Nanobody mutants against the phosphocarrier protein HPr

The target, HPr from the Terrabacteria group: MRVETIIKHEIGLHARPAAMFVQSASKYQADICVTYNGKEANGKSLLSVLGLGITKNAPITIHAVGQDSQAALQELQALIDGNFGE

The starting nanobody, numbered sequentially along its chain: QVQLVESGGGLVQPGGSLRLSCAASGFTSSIKIMAWFRQAPGKEREGVSWLNIKSGIKTYVDSVKDRFTISRHNANNTVYLQMNMLKPEDTAIYYCAASRSKRLQFEPEGYDYWGQGTQVTVSS

The two are predicted to dock like this:
């Protein structure tokens, strides 16, 4: 399954938002991949996610593959919808 | 009270395209998710694509990646499914569904309102 969304946080997907994303993704068995501007990152690796350079208003894709991929995407979507608790 | 009406189904050759429409009427302000499900002969109803109304987040199953696009026009409360590069395995009844909740958004059981369905047949 894959999700298309826009990151609206003021600092994009860096610092605390990136850490929250990675922490949430790491709870699931599914493989999680984040794509931005044709670059891919392991969604469970903070360094890889930071390396994408995702800024405010960036369009991204989240791809989840695995037995619990629906639960993973539901949590990650809720995190993005809630603007990482901010 | 929400009513959903699908249209745009039909018979198409492999590789062809169809655009499905789902017109929503009634108390649509309560709707948080609109989605497309499909049911092939002898199979259970399965999710295809989902749209979060407020955030615009779009979700797709892998089997339709890069072929199907969900979209919405705010002015007429209509959700679309553009289906390109159609394959025989896409043959099914396609249902529009709407939910007042995001809790079970990927499961048919999480949906409060259903359309009657529109047939899509992909065959030579």
């Amino acid at each position: 399954m894959r999700v298309e969304t826009i990151i609206k946080h003021e600092i994009g997907l860096h610092a605390r938002p990136a850490a929250m994303f990675v922490q949430s993704a790491s709870k699931y068995q599914a493989d999680i991949c984040v794509t931005y501007n044709g670059k891919e990152a392991n969604g469970k690796s903070l360094l890889s996610v930071l390396g994408l350079g995702i800024t405010k208003n960036a369009p991204i894709t989240i791809h989840a593959v695995g037995q619990d991929s629906q639960a993973a995407l539901q949590e990650l979507q809720a995190l993005i919808d809630g603007n990482f608790g901010e | 009270q929400v009513q959903l009406v699908e249209s745009g189904g039909g018979l198409v050759q492999p590789g062809g395209s169809l655009r499905l429409s789902c017109a929503a009427s009634g108390f649509t302000s309560s709707i948080k998710i609109m989605a497309w499900f499909r049911q092939a002969p002898g199979k259970e109803r399965e999710g295809v694509s989902w749209l979060n109304i407020k955030s615009g987040i779009k979700t797709y199953v892998d089997s339709v990646k890069d072929r199907f696009t969900i979209s919405r026009h705010n002015a007429n409360n209509t959700v679309y499914l553009q289906m390109n590069m159609l394959k025989p395995e896409d043959t099914a009844i396609y249902y529009c569904a709407a939910s007042r909740s995001k809790r079970l958004q990927f499961e048919p059981e999480g949906y409060d309102y259903w359309g009657q369905g529109t047939q899509v047949t992909v065959s030579s």

All structures and binding effects were computed with a model, and none were measured.

The first mutant of the template (the best design so far) was G56R/T59S/F106Q. In CDR2, Gly56 grazed target Glu4, while Thr59 lay against target Val3 and hydrogen-bonded to Gln77. In CDR3, Phe106 rested on target Met1, Gln70, Leu73 and Gln74. The mutant was predicted to be a far weaker binder and could not be placed reliably. Losing the aromatic ring was a plausible cause, though the swaps were not separated.

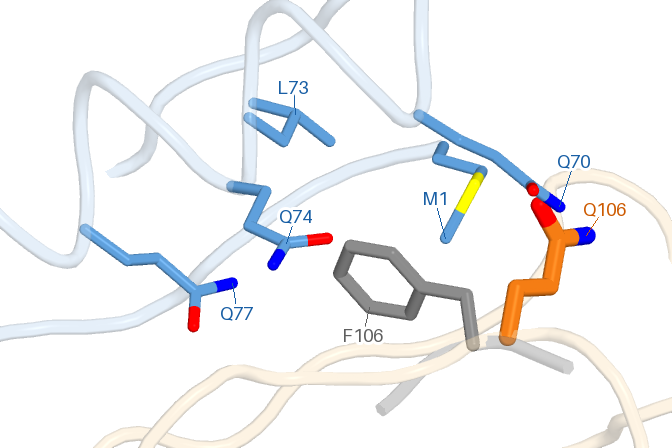
F106Q laid onto the template's pose near target Met1, Gln70, Leu73 and Gln74, with the old side chain gray, the new one orange and target residues blue. Dashes in these pictures mark polar contacts in a single prediction; the text follows the consensus of the predictions, so the two can differ.

T59F alone replaced the small threonine that touched target Val3 and Gln77. Predicted binding fell steeply. No dependable pose emerged, perhaps because the ring lacked room among this template's side chains.

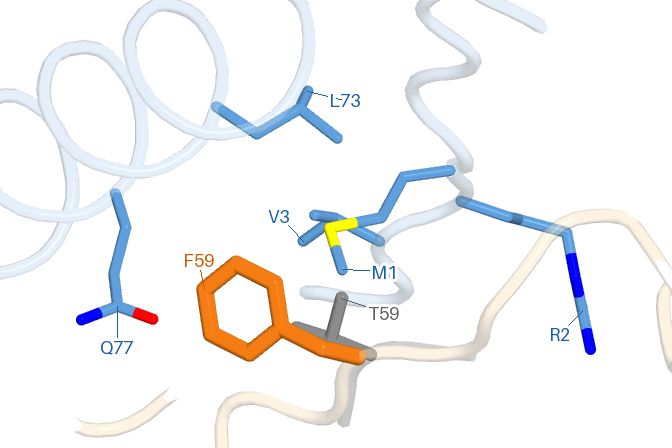
T59F beside target Val3, Leu73 and Gln77.

N52D/K58M changed two CDR2 residues: Asn52 hydrogen-bonded to target Asp81, and Lys58 paired backbone to backbone with target Glu4. It left the nanobody a much weaker binder in the model, with no settled pose. Asp52 may have repelled Asp81, and Met58 removed a positive charge near Glu4.

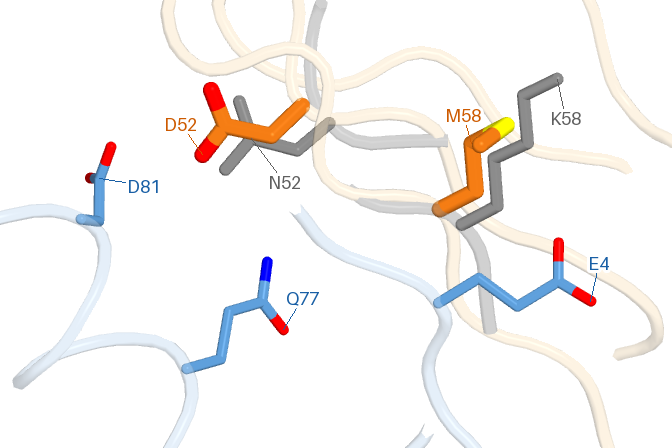
K58M and N52D with target Glu4, Gln77 and Asp81.

I57A trimmed a CDR2 side chain that leaned on target Thr5 and Gln77. The target was predicted to be bound far better, and this mutant became the template. Ala57 kept the Thr5 contact and binder Thr59 reached target Met1, but binder Thr59 and Gln105 lost their hydrogen bonds to Gln77, and Tyr60 came off target Glu4. These contacts did not explain the gain, though isoleucine may have been too bulky here.

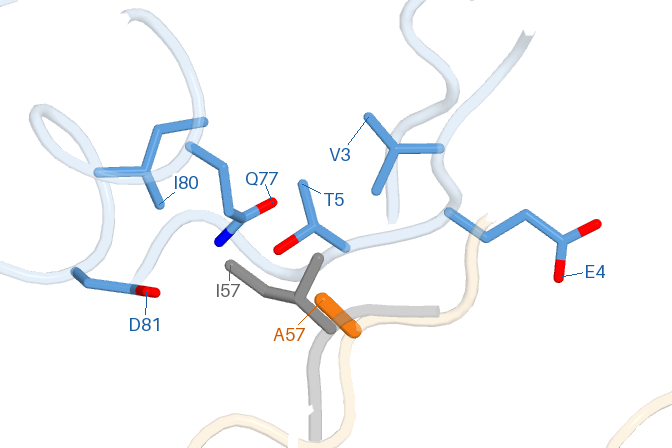
I57A near target Thr5 and Gln77.

S55G/A57V altered Ser55, now only brushing target Lys8, Gln77 and Asp81, and Ala57, which sat on target Thr5. The mutant was a much stronger predicted binder and took over as template. Val57 touched both Thr5 and Gln77, and binder Leu104 gained packing on Gln77 and a backbone hydrogen bond to target Gln74. Binder Asn52 and Lys102 lost their links to Asp81. Closer packing around Gln77 probably outweighed that loss, but neither swap could be credited alone.

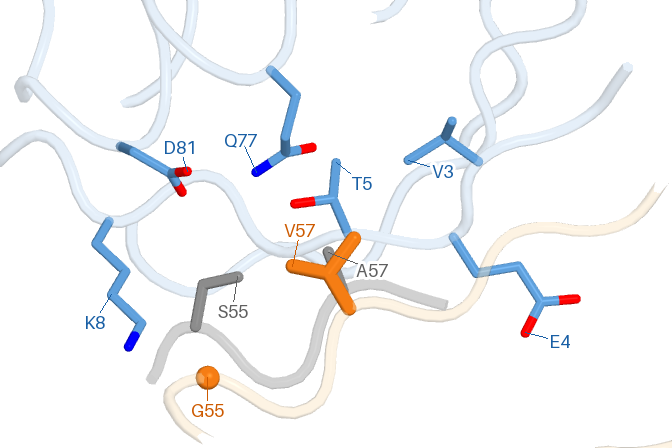
A57V and S55G near target Thr5, Lys8, Gln77 and Asp81.

In G55K/R103K/L104F, Gly55 had grazed target Lys8, Arg103 had skimmed target Gln74 and Ala78, and Leu104 had engaged Gln74 and Gln77. Modelled binding went down sharply. Lys55 settled against target Asp81 and binder Lys102 regained its salt bridge there, but Lys103 and Phe104 made only glancing contact with Gln74. The charge pairing apparently could not replace leucine's hold on the helix.

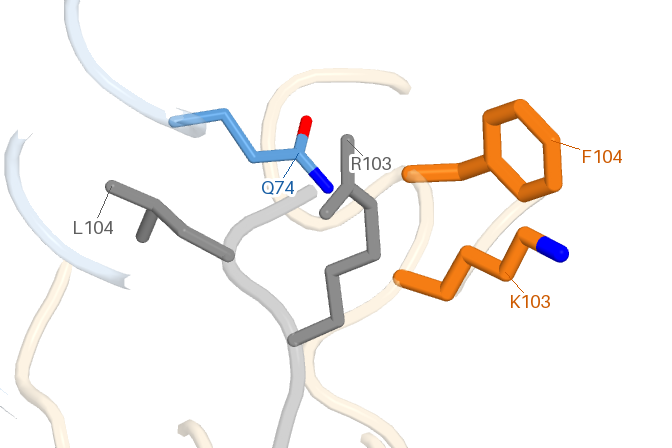
L104F and R103K near target Gln74, with the old binder laid onto the new pose.

W50Y/R103Y/F106I changed Trp50, which lay on target Met1, the loosely engaged Arg103, and Phe106, which covered target Met1, Gln70, Leu73 and Gln74. The result was a far weaker predicted binder whose position was uncertain. Shrinking both aromatic residues around Met1 may have removed too much nonpolar surface.

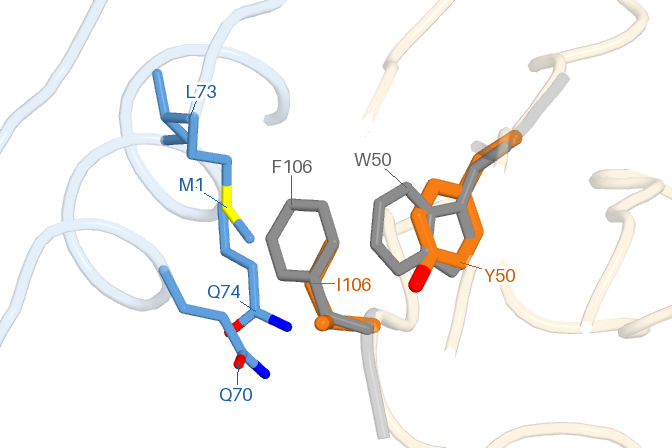
F106I and W50Y with target Met1, Gln70, Leu73 and Gln74.

T59S/L104Q/F106W replaced the binder residues lying on target Met1 and Val3, on Gln74 and Gln77, and on the patch around Leu73, respectively. The target was expected to be bound much worse, and the model found no convincing arrangement. Serine and glutamine offered less nonpolar surface, and tryptophan may have been oversized.

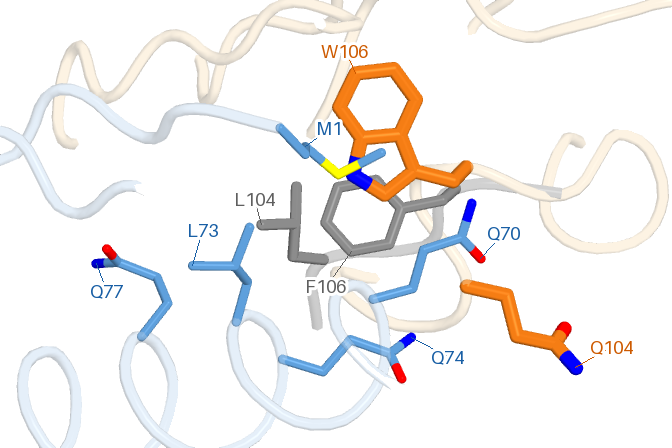
F106W and L104Q laid onto the template's pose near target Met1, Leu73, Gln74 and Gln77.

T59F/R103K changed Thr59, on target Met1 and Val3, and Arg103, at the fringe of target Gln74 and Ala78. This mutant was a weaker predicted binder. Phe59 met Val3 and Gln77, while Lys103 made no lasting contact. Binder Leu104 came off target Gln77 and Phe106 off Leu73, suggesting that the new ring displaced CDR3.

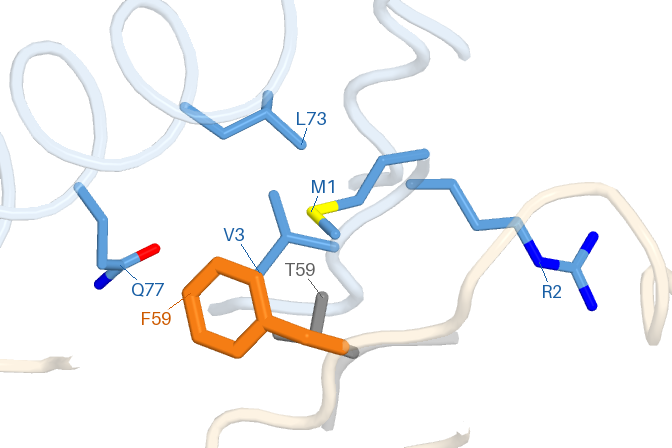
T59F with target Met1, Val3, Leu73 and Gln77.

T59F was next applied alone, again replacing the threonine on target Met1 and Val3. Predicted binding went down. Phe59 spanned target Val3, Leu73 and Gln77, and binder Tyr60 returned to target Glu4, but the same Leu104 and Phe106 contacts disappeared. The ring was therefore enough to cause that disturbance without Lys103.

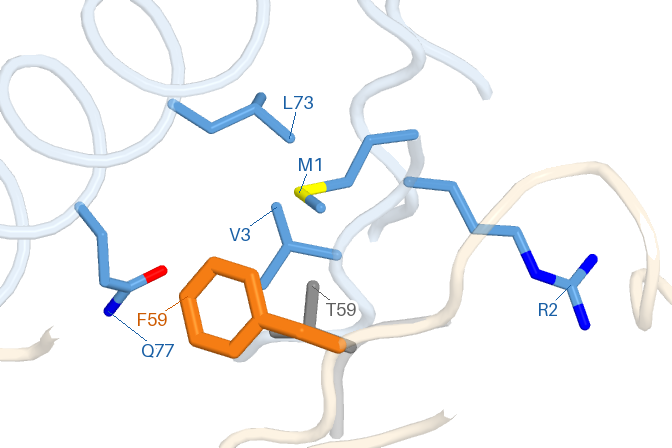
T59F amid target Val3, Leu73 and Gln77.

F106Y added a hydroxyl to the ring lying on target Met1, Gln70, Leu73 and Gln74. It left a weaker binder in the model. Tyr106 no longer reached Leu73, binder Thr59 left Met1, and Leu104 released target Gln74 and Gln77. Binder Lys102 bonded to Gln74 and Asp81 instead. The hydroxyl probably suited this partly nonpolar patch poorly and shifted the loop.

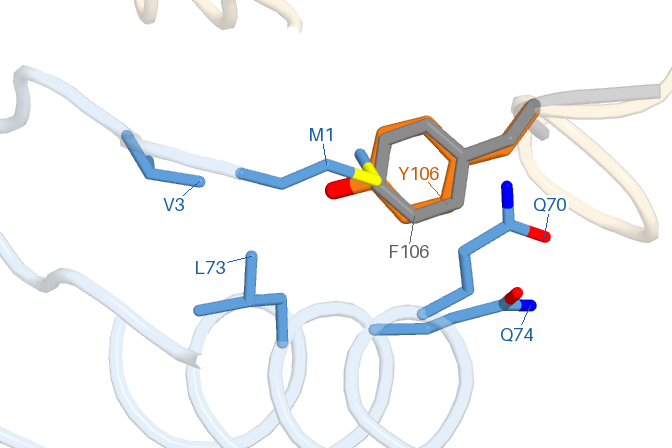
F106Y beside target Met1, Gln70, Leu73 and Gln74.

W50Y/Q105I swapped Trp50, on target Met1, and Gln105, which just reached target Gln74. The target was predicted to be bound about as well as by the template, which was retained. Tyr50 had no steady partner, Ile105 stayed peripheral, and binder Phe106 slipped off target Leu73. Trp50 thus seemed dispensable, which cast suspicion on the other swaps in W50Y/R103Y/F106I.

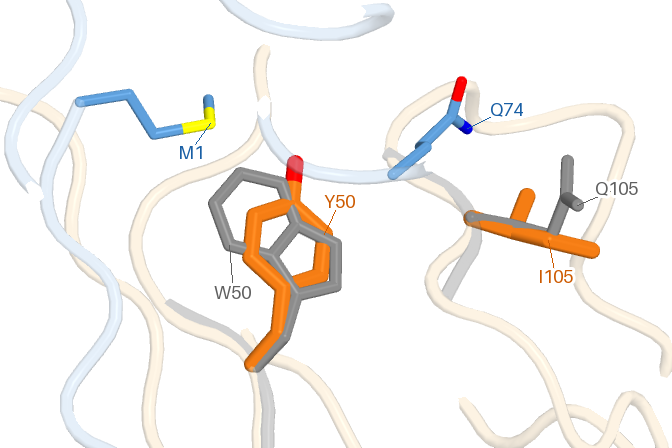
W50Y and Q105I with target Met1 and Gln74.

G56F/K58D/T59S altered the stretch running along the target's first strand, where Gly56 brushed Glu4, Lys58 paired with its backbone, and Thr59 touched Met1 and Val3. The mutant was a far weaker predicted binder, without a trustworthy pose. Asp58 may have repelled Glu4, although losing glycine's flexibility or threonine's methyl group could also have mattered.

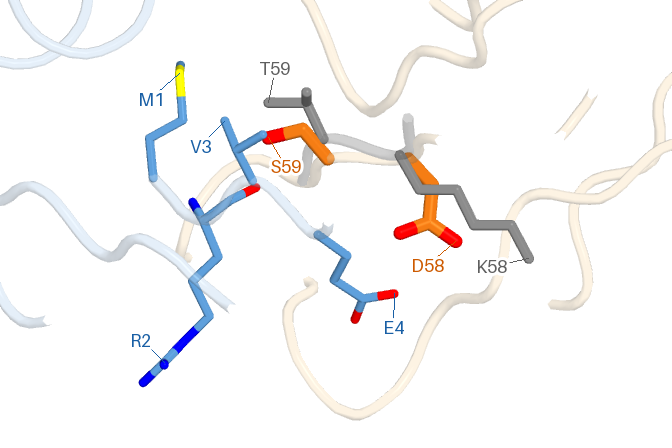
T59S and K58D laid onto the template's pose along target Met1, Arg2, Val3 and Glu4.

R103N/Q105T/E107P changed three CDR3 residues. Arg103 and Gln105 lightly touched target Gln74, and Glu107 hydrogen-bonded to target Gln70. Modelled binding stayed roughly flat, and the template stood. Asn103 made no persistent contact, Thr105 grazed Gln74 and Pro107 grazed Gln70. These side chains, and the lost hydrogen bond, apparently contributed little.

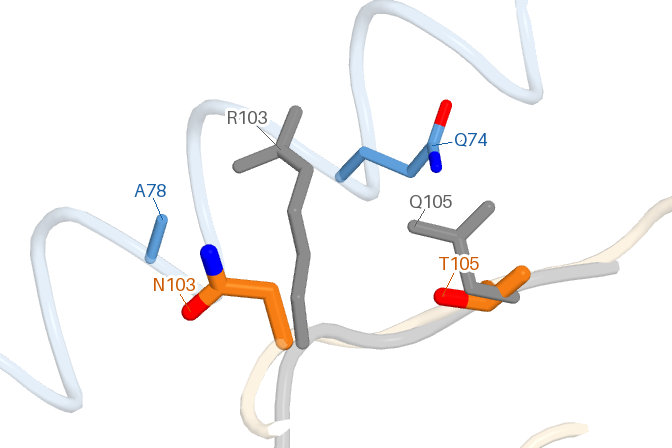
R103N and Q105T near target Gln74 and Ala78.

L104I replaced the leucine that lay on target Gln77 and bonded through its backbone to Gln74. The swap left a weaker predicted binder. Ile104 kept the hydrogen bond but rested on Gln74 instead of Gln77, as binder Arg103 now did too. Branching nearer the backbone probably cost the reach to Gln77.

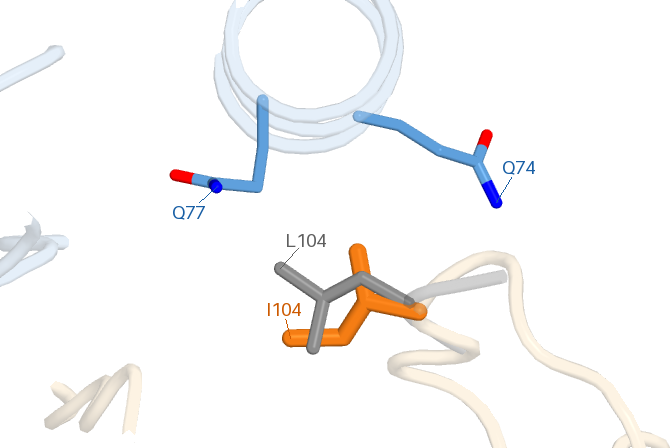
L104I with target Gln74 and Gln77.

V57A/T59F/R103K changed Val57, on target Thr5 and Gln77, Thr59, on target Met1 and Val3, and the peripheral Arg103. The target was predicted to be bound better, and the mutant became the template. Ala57 touched Gln77, Phe59 spanned Val3, Leu73 and Gln77, and Lys103 stayed free. Binder Tyr60 packed against target Glu4, and Lys102 formed a backbone hydrogen bond to Gln74 and a salt bridge to Asp81. Binder Leu104 lost its hold on the helix and Phe106 left Leu73. Only V57A separated this mutant from the weaker T59F/R103K, so the small residue at 57 probably let the ring settle in.

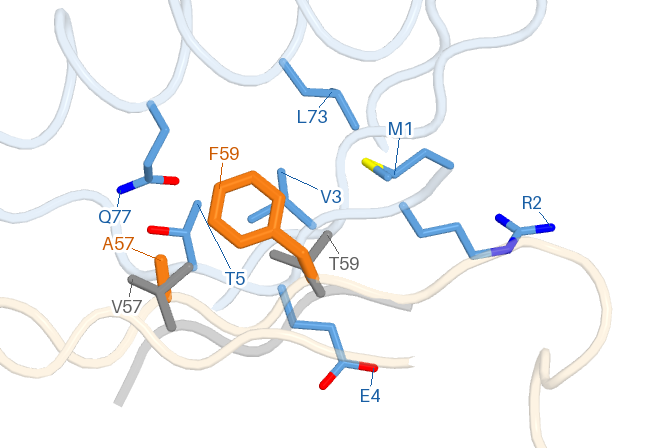
T59F and V57A near target Val3, Thr5, Leu73 and Gln77.

F59R/F106L replaced Phe59, on target Val3, Leu73 and Gln77, and Phe106, on target Met1 and Gln70. The mutant was predicted to be a far weaker binder and had no credible pose. Putting a charge against nonpolar residues while shrinking the other ring likely undid the central packing.

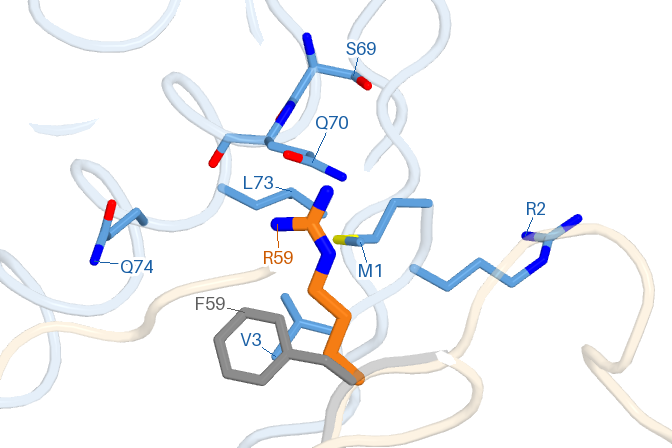
F59R laid onto the template's pose near target Val3 and Leu73.

The best design overall carried S55G/I57A/T59F/R103K. Its interface was modelled with confidence, and it was predicted to bind far better than the starting nanobody.

Its sequence: QVQLVESGGGLVQPGGSLRLSCAASGFTSSIKIMAWFRQAPGKEREGVSWLNIKGGAKFYVDSVKDRFTISRHNANNTVYLQMNMLKPEDTAIYYCAASRSKKLQFEPEGYDYWGQGTQVTVSS

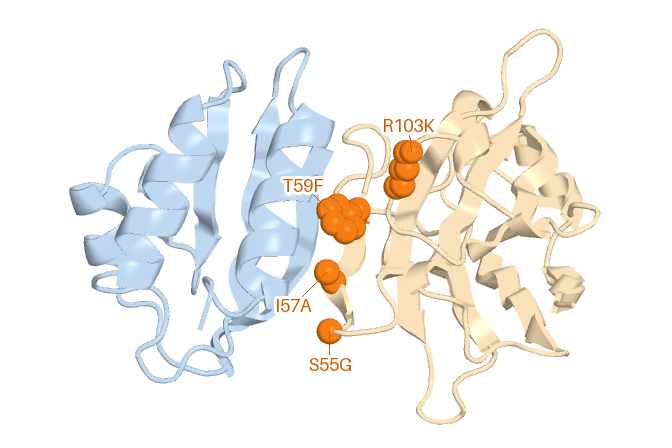
The whole final complex, with the target pale blue, the binder pale orange and side chains that differ from the start as orange spheres.

The predictions favored a binder that paired with the target's first strand and covered the adjoining helix. The backbones of binder Lys58 and Tyr60 bonded to target Glu4 and Arg2, framework Asp62 held target Met1 and His63, and Lys102 engaged target Gln74 and Asp81. Phenylalanine at binder position 59 suited target Val3, Leu73 and Gln77, but only with alanine at 57. With valine at 57, threonine at 59 and leucine at 104 did better than the alternatives tried. Phenylalanine was preferred at 106, against target Met1 and Gln70, and every mutant that replaced it fared worse. Binder positions 50, 103, 105 and 107 appeared more tolerant.

The predictions disfavored bulk at both 57 and 59. On weaker evidence from combined swaps, they also disfavored serine or arginine at 59 and acidic binder residues facing target Glu4 or Asp81.